The target was a transposase IS200-like domain-containing protein from Bacteroidota, possibly a single domain of it.

Target sequence: MQLTANSNDTYFVTLTIVYWIDIFTRLQYKDMIIGNLEYCRKEKGLEIFSYVIMTNHLHLIARSTKKTLSNVLRDFKTFTSKELYKAIKENPQESRKRWMIKLFENAGKLNKLNKNFQVWQNKNQPIIMSNYKQFLVKQNYIHQNPVLAGFVANDFEYLYSSAGEDSPLIVDEY

Starting nanobody (VHH), numbered sequentially along the chain: QVQLVESGGGLVQAGGSLRLSCAASGSTISDYVMGWYRQAPGKQRELVAAIIDDGSTAYADSVKGRFTLSRDNAKNTVYLQMNSLKPEDTAVYYCNVASNEIYWGQGTQVTVSS

Here is the predicted structure of the unmutated complex.
């Protein structure tokens, strides 16, 4: 009998920056997200079947093979929140740091845990993938996001997406 | 229980101006973070401008220098003066108040024709 048999479902999730702040217009911050997603894939049992990093949010189709997906995403948010907050404060080229930091600190104050700062919205808006058709619908939504936003003409042109020809993150097969 | 009513949207030619208003009832706005957000069809909502409880202001890079946020505490109203409008500013604009809870207005359409 398998000691760690997991019955984990696959979810479409949306991780959104507090106040819809467009922090990811700088590639440095997108690369930090990529690195942390890779860490979660290698070390935390995260499987990522589709992704896109937009200017103020991230979409994933994902599953966890070790802990619950909710626990993995909570750890991801906690760690990336600290890294992004520090990187923004310490980036001499980040002209938005003053008001960004104030908004992150305000969001932390509004959190019922009374945090010093908060970078991510609490909710992940999970939608279960009950079948392959639902997966294809949500994958297409993810891949079309940069086209609908007007960033690119074709989905394969957007670097920070599983549709991207040069995507820095290689996704798992669904 | 805060209620927010946006007004002042409409159709305007590129290069034109509009002033949006957000009237609040049920609470005093000077104690809170207030902001304007916009959302175009098929896109994620984005921050346009915010005024923080200490009076400092924040602007998205795409609107900086063209939009001005102001607050009239006597009327419990926040204004967004939008100058030099561009077609890419076309969106539904939402007012927001963040206190112990987050409150949203119903939205007002801004359409900028080329």
């Amino acid at each position: 009998m398998q000691l760690t048999a997991n019955s984990n479902d696959t979810y479409f999730v949306t991780l959104t920056i507090v106040y819809w702040i467009d922090i990811f217009t700088r590639l440095q911050y997108k690369d930090m997200i990529i690195g942390n997603l890779e860490y979660c894939r290698k070390e935390k049992g995260l499987e990522i079947f589709s992704y896109v990093i937009m200017t103020n949010h991230l979409h994933l189709i994902a599953r966890s093979t070790k802990k619950t997906l909710s626990n993995v995403l909570r750890d991801f948010k906690t760690f990336t929140s600290k890294e992004l907050y520090k990187a923004i404060k310490e980036n001499p080229q980040e002209s938005r740091k003053r008001w960004m930091i104030k908004l992150f600190e305000n969001a932390g104050k509004l959190n019922k845990l009374n945090k010093n700062f908060q970078v991510w919205q609490n909710k992940n808006q999970p939608i279960i993938m009950s079948n392959y058709k639902q997966f294809l619908v949500k994958q297409n939504y993810i891949h079309q996001n940069p086209v609908l936003a007007g960033f690119v003409a074709n989905d394969f042109e957007y670097l920070y997406s599983s549709a991207g020809e040069d995507s820095p993150l290689i996704v798992d097969e669904y | 229980q805060v209620q927010l009513v946006e007004s002042g949207g409409g159709l305007v030619q590129a290069g034109g101006s509009l002033r949006l208003s957000c009237a609040a009832s049920g609470s005093t706005i000077s104690d809170y973070v207030m902001g304007w957000y916009r959302q175009a069809p098929g896109k994620q909502r984005e921050l346009v401008a915010a005024i923080i409880d200490d009076g400092s202001t924040a602007y998205a890079d795409s609107v900086k220098g063209r939009f001005t946020l102001s607050r009239d505490n006597a009327k419990n109203t926040v204004y967004l003066q939008m100058n030099s409008l561009k077609p890419e500013d076309t969106a539904v604009y939402y007012c927001n108040v963040a206190s112990n809870e987050i409150y949203w207005g119903q939205g007002t359409q801004v359409t900028v024709s080329s």

All structures and effects were computed, by comparing predicted interfaces, and none was measured.

The A58M mutation in CDR2 was predicted to impair binding. Binder A58 had rested against target W99, whereas the methionine mutant could not be placed reliably on the target. The space beside the tryptophan may have been too small for a long side chain. The starting design remained the parent sequence.

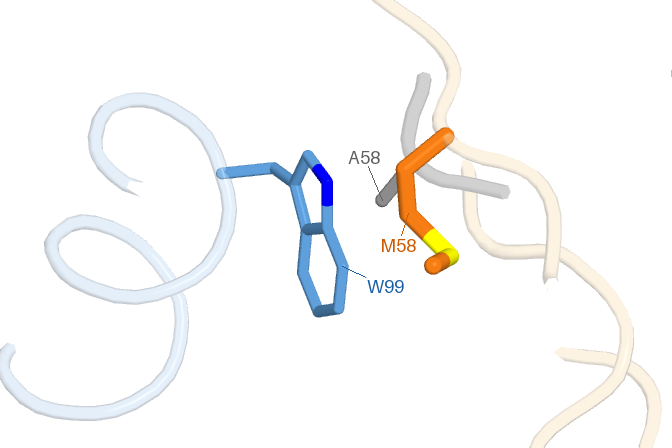
Close-up of A58M and target W99, with the old side chain in gray, the new one in orange and the target residue in blue. The close-ups each come from a single predicted structure, whose polar contacts are dashed; the text follows the consensus of the predictions, so the two can differ.

With A98R in CDR3, predicted affinity was much higher. Alanine had touched only target Y19, while the longer arginine lay against both Y19 and L110, plausibly using its hydrocarbon stem to span the target's loop and helix. Elsewhere, binder V33 gained contact with target Y19, and binder D53 formed a hydrogen bond to target N106. This mutant became the parent sequence.

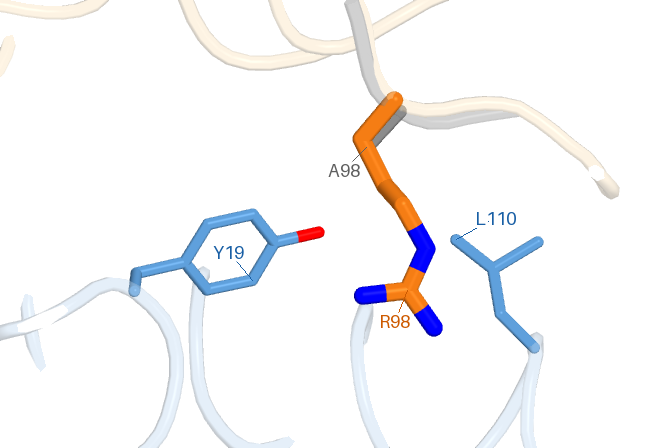
The A98R mutation with target Y19 and L110.

The CDR2 mutant T57S was far less likely to bind, by the model, and was discarded. Binder T57 had only grazed target W99, yet with serine no dependable binding orientation emerged. The contacts did not explain so large an effect from losing a methyl group, although the branched threonine may have helped hold CDR2 in shape.

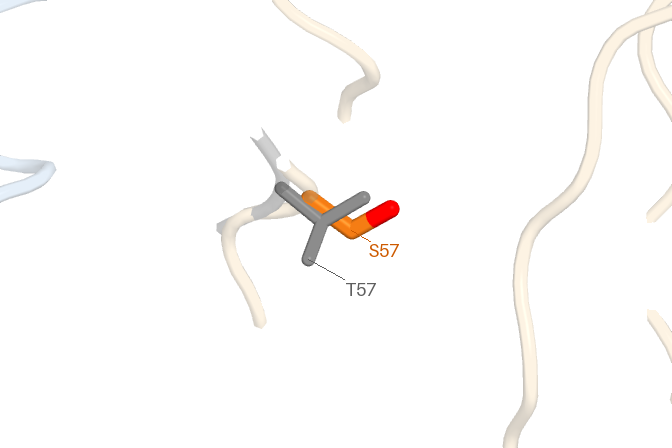
The T57S mutant laid onto the parent's pose, with no target residue near enough to be drawn.

I52G, also in CDR2, was predicted to impair binding severely. The isoleucine had sat against W99, K102 and L103 on a target helix, and the glycine mutant had no well-defined position on the target. Removing the side chain probably left this largely nonpolar patch uncovered and may also have loosened the loop. I52 was retained.

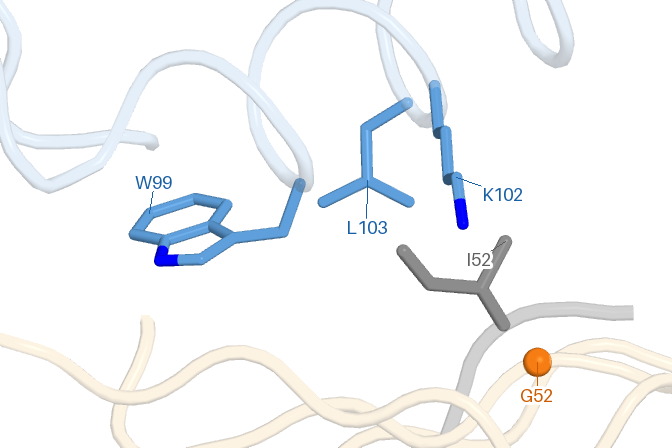
The I52G mutant laid onto the parent's pose, with target W99, K102 and L103.

The S99V mutant, altered in CDR3, was predicted to bind more tightly. Serine and valine both made only marginal contact with target L110, so no new interaction accounted for the gain. One possibility was that the β-branched valine steadied the backbone next to binder R98. The mutation was carried forward, making A98R+S99V the parent sequence.

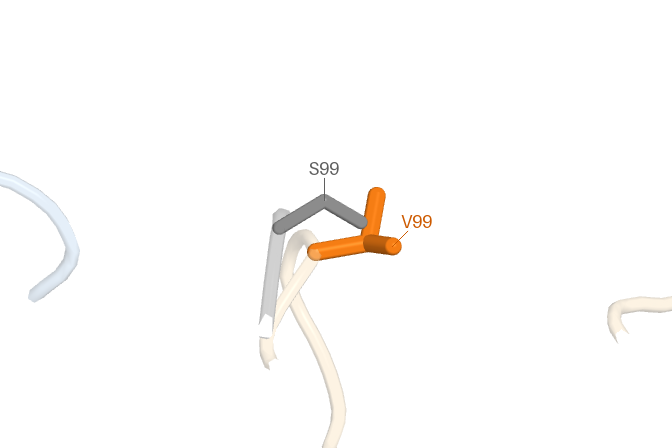
The S99V mutation, with no target residue near enough to be drawn.

Predicted affinity fell sharply with R98M, and arginine was kept. Methionine still reached target Y19 and L110, but contacts disappeared elsewhere: binder L47 left target I21, binder D61 left target R96, and binder S56 lost its hydrogen bond to target K102. A long side chain at position 98 therefore seemed insufficient on its own, and the distant losses suggested a shift in how the nanobody was seated.

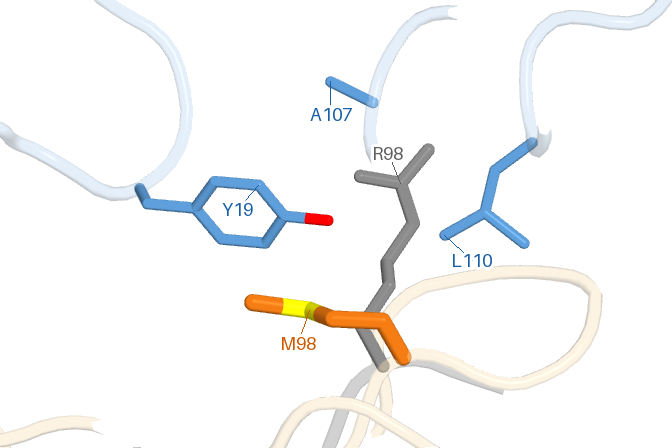
The R98M mutation with target Y19, A107 and L110.

The R98I mutant was predicted to bind more weakly than the parent sequence, though the penalty was smaller than for methionine, and it was not adopted. Isoleucine also preserved the contacts with target Y19 and L110, which left the decline unexplained. Since both hydrophobic replacements fell short, arginine's charged, water-compatible tip may have mattered, although no salt bridge to the target was seen.

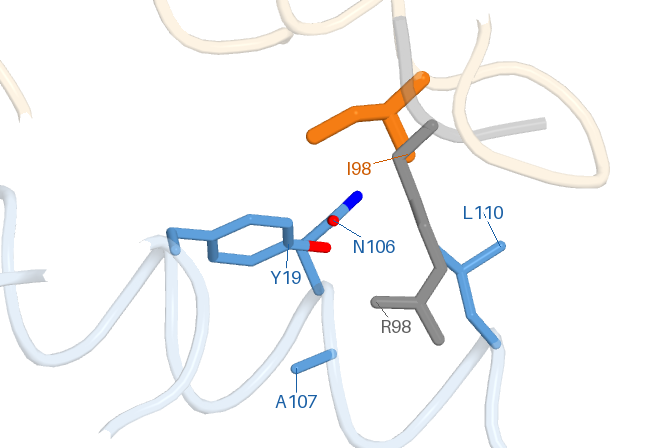
The R98I mutation with target Y19, N106, A107 and L110.

T57I left predicted affinity essentially unchanged. Like threonine, isoleucine merely brushed target W99. Taken with the serine result, this suggested that position 57 depended on a β-branched shape, which threonine and isoleucine share, more than on a hydroxyl group. The parent sequence kept T57.

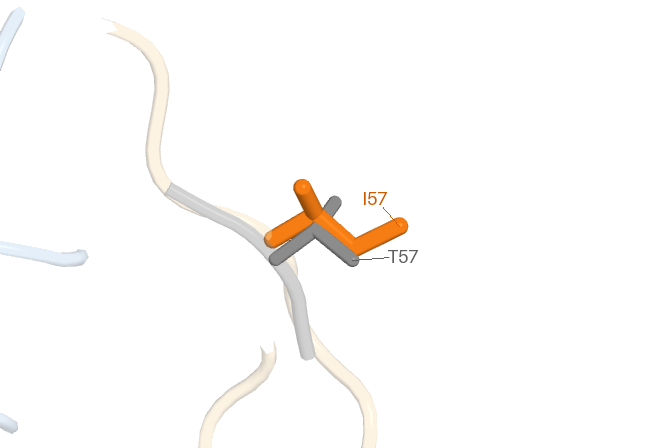
The T57I mutation, with no target residue within drawing distance.

Y59L, in CDR2, had no appreciable effect on predicted binding and was not carried forward. Tyrosine and leucine each lay at the fringe of the interface, scarcely reaching target W99. The aromatic ring and its hydroxyl thus appeared to offer little here that leucine could not.

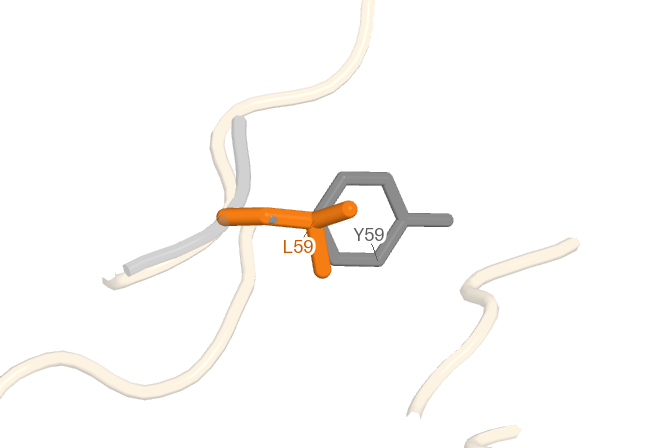
The Y59L mutation, with no target residue close enough to appear.

The I52V mutant was predicted to bind much more weakly. Whereas isoleucine had spanned target W99, K102 and L103, valine reached only L103. Valine is similarly hydrophobic and branched but one carbon smaller, so reach across this face of the helix appeared to be important. The parent sequence was left as it was.

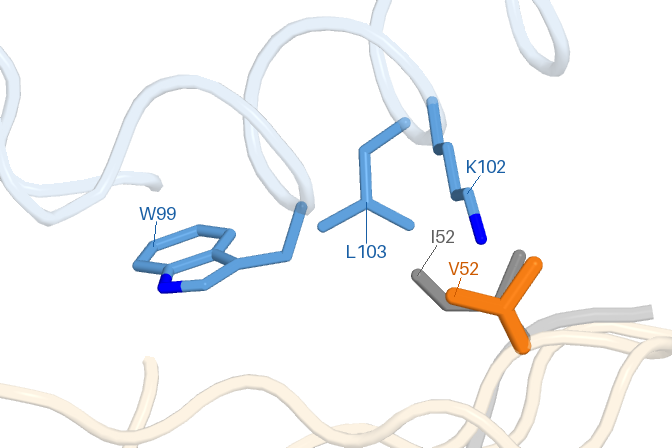
The I52V mutation with target W99, K102 and L103.

By the model, I52E made binding far less likely, and the mutant was dropped. Isoleucine's fit against target W99, K102 and L103 gave way to a complex too uncertain to interpret. Glutamate could in principle pair with target K102, but the cost of placing a charge beside the tryptophan and leucine probably outweighed any such attraction.

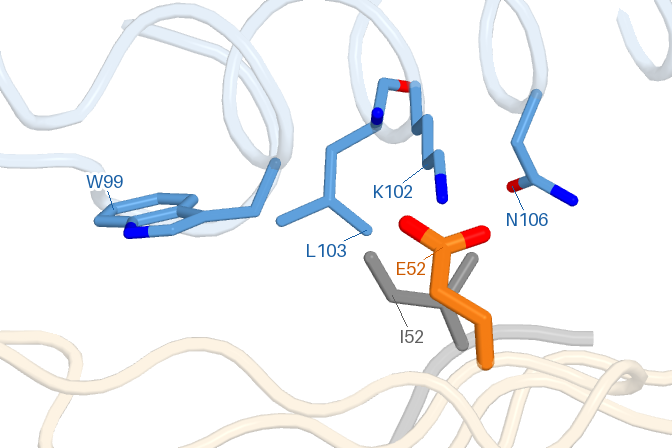
The I52E mutant laid onto the parent's pose, with target W99, K102, L103 and N106.

I102Y, in CDR3, was predicted to improve binding. Isoleucine had contacted target W20 alone. Tyrosine kept that contact, extended to target Y19 and Q121, and formed a hydrogen bond to the Y19 backbone, although binder L47 lost contact with target I21. A ring with a polar tip seemed well suited to a loop offering both aromatic side chains and an accessible backbone. The parent sequence became A98R+S99V+I102Y.

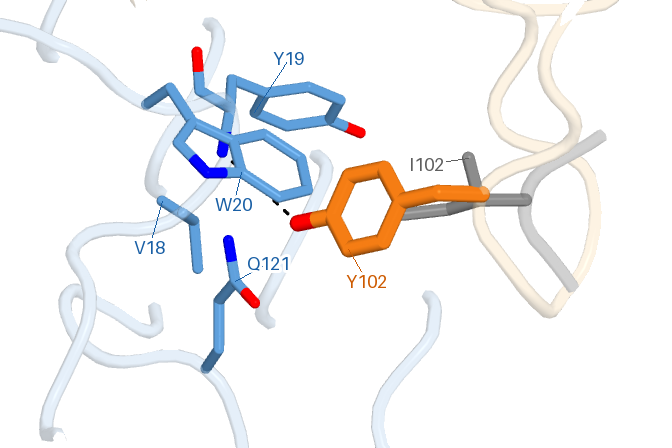
The I102Y mutation with target V18, Y19, W20 and Q121.

The CDR2 mutant D54E was predicted to bind about as well as the parent sequence. Aspartate had lain against target K102 and formed a salt bridge with it, whereas glutamate made no persistent target contact. Binder D53 took over the salt bridge to K102, giving up its hydrogen bond to target N106 and its salt bridge with target K109, and binder S56 settled against K102. This exchange of partners may have offset the loss. D54 was retained.

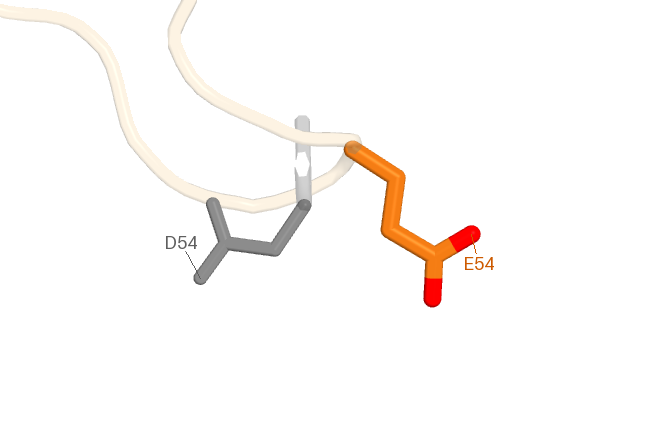
The D54E mutation with the parent binder laid onto the mutant's pose and no target residue near enough to be drawn.

For Y102P, predicted affinity was much lower, so tyrosine stayed. Proline kept neither the packing against target Y19, W20 and Q121 nor the hydrogen bond to the Y19 backbone. Binder Q44 also lost a hydrogen bond to target T55, while binder L47 regained contact with target I21. Loss of the tyrosine's interactions was the likely cause, perhaps compounded by proline's constraint on the CDR3 backbone.

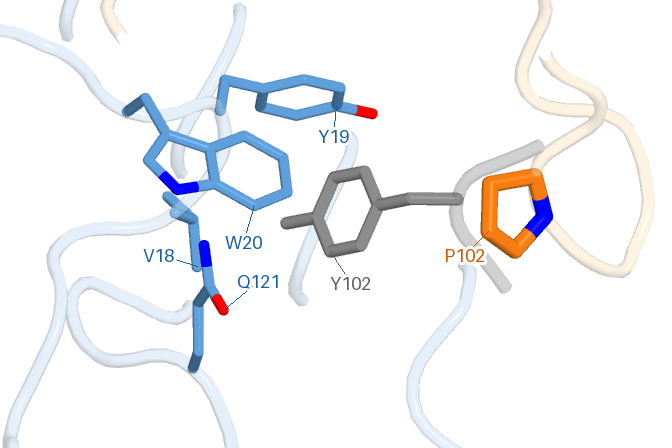
The Y102P mutation with target V18, Y19, W20 and Q121.

V33H, in CDR1, was predicted to impair binding greatly and was set aside. Valine had fitted among target Y19, L103 and N106, while histidine touched Y19 and L103 but no longer N106. Its larger, more polar ring was presumably a poor match for the mostly nonpolar space where the target's loop met the helix.

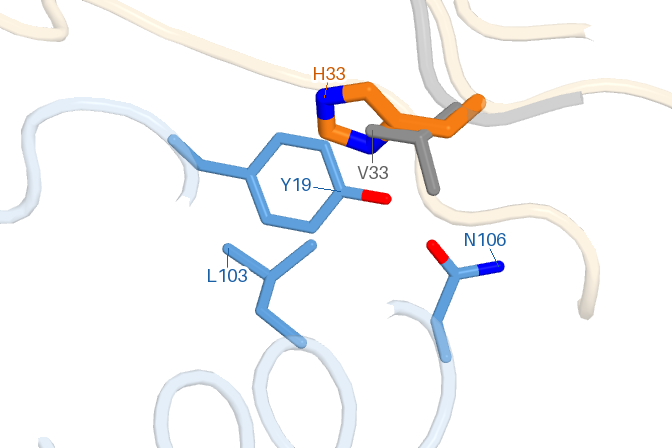
The V33H mutation with target Y19, L103 and N106.

The Y102G mutant had a far lower predicted affinity than the parent sequence and was not kept. Glycine preserved none of the tyrosine's interactions with target Y19, W20 and Q121. Binder R98 also came away from target Y19 and L110, and binder I52 from target W99, although binder V99 now met target Y19. These wider changes suggested that a flexible glycine in place of the ring unsettled CDR3 and the surrounding interface.

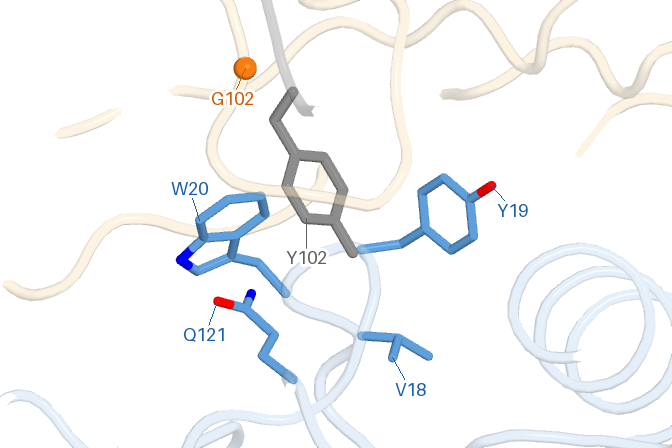
The Y102G mutation with target V18, Y19, W20 and Q121.

With V33W, the nanobody was predicted to bind far more weakly, and valine was retained. Like histidine, tryptophan held on to target Y19 and L103 but lost N106. Binder Y37 gained a hydrogen bond to the target Y19 backbone. However, binder R45 lost both its contact with target W20 and its backbone hydrogen bond to target N56, and the main-chain hydrogen bond between binder L47 and target W20 disappeared. As both a polar and a largely nonpolar ring were disfavored, excess bulk was the likeliest shared cause.

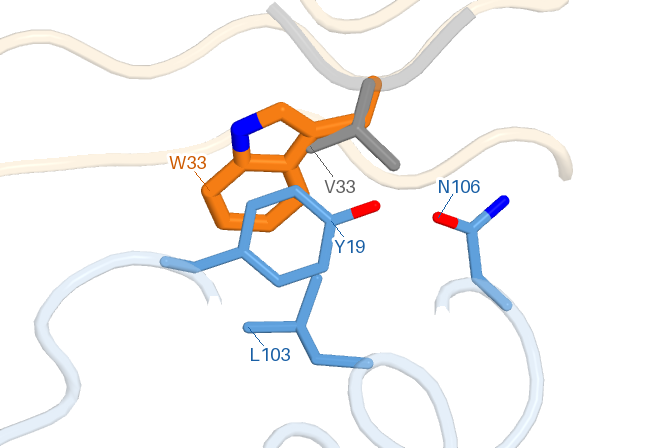
The V33W mutation with target Y19, L103 and N106.

The best design overall was A98R+S99V+I102Y. It was predicted to bind much more tightly than the starting nanobody, and its interface was modelled with confidence.

Final sequence: QVQLVESGGGLVQAGGSLRLSCAASGSTISDYVMGWYRQAPGKQRELVAAIIDDGSTAYADSVKGRFTLSRDNAKNTVYLQMNSLKPEDTAVYYCNVRVNEYYWGQGTQVTVSS

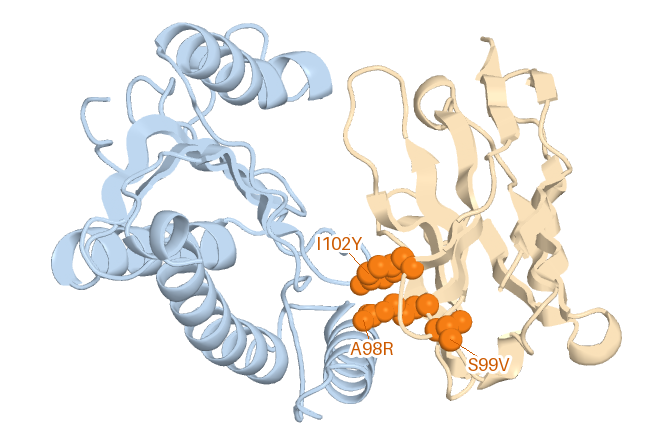
The whole final complex, with the target in pale blue, the binder in pale orange and the side chains of A98R+S99V+I102Y as orange spheres.

Overall, the predictions favored a binder that covered both the target's Y19–W20 loop and its helical face from W99 to L110. In CDR3, they preferred tyrosine at binder position 102, which combined aromatic packing with a hydrogen bond to the target backbone, and arginine at 98, which linked target Y19 and L110. Valine was preferred to serine at binder position 99 despite making little contact. Along the helix, the fit appeared sensitive to size, favoring a compact valine at binder position 33, a full-length isoleucine at 52 and a small alanine at 58.

The binder's framework also carried much of the modelled interface, with Y37, R45, L47 and W104 gathered around target W20, and Q44 hydrogen bonded to target D22 and T55, though these positions were not varied. Binder D53, D54 and S56 supplied acidic or polar partners for target K102, N106 and K109. Glutamate at binder position 54, isoleucine at 57 and leucine at 59 were tolerated without benefit. The binder changes to avoid, according to the predictions, were bulky rings at 33, a shorter or acidic residue at 52, loss of β-branching at 57, methionine at 58, nonpolar replacements for arginine at 98, and removal of the aromatic side chain at 102.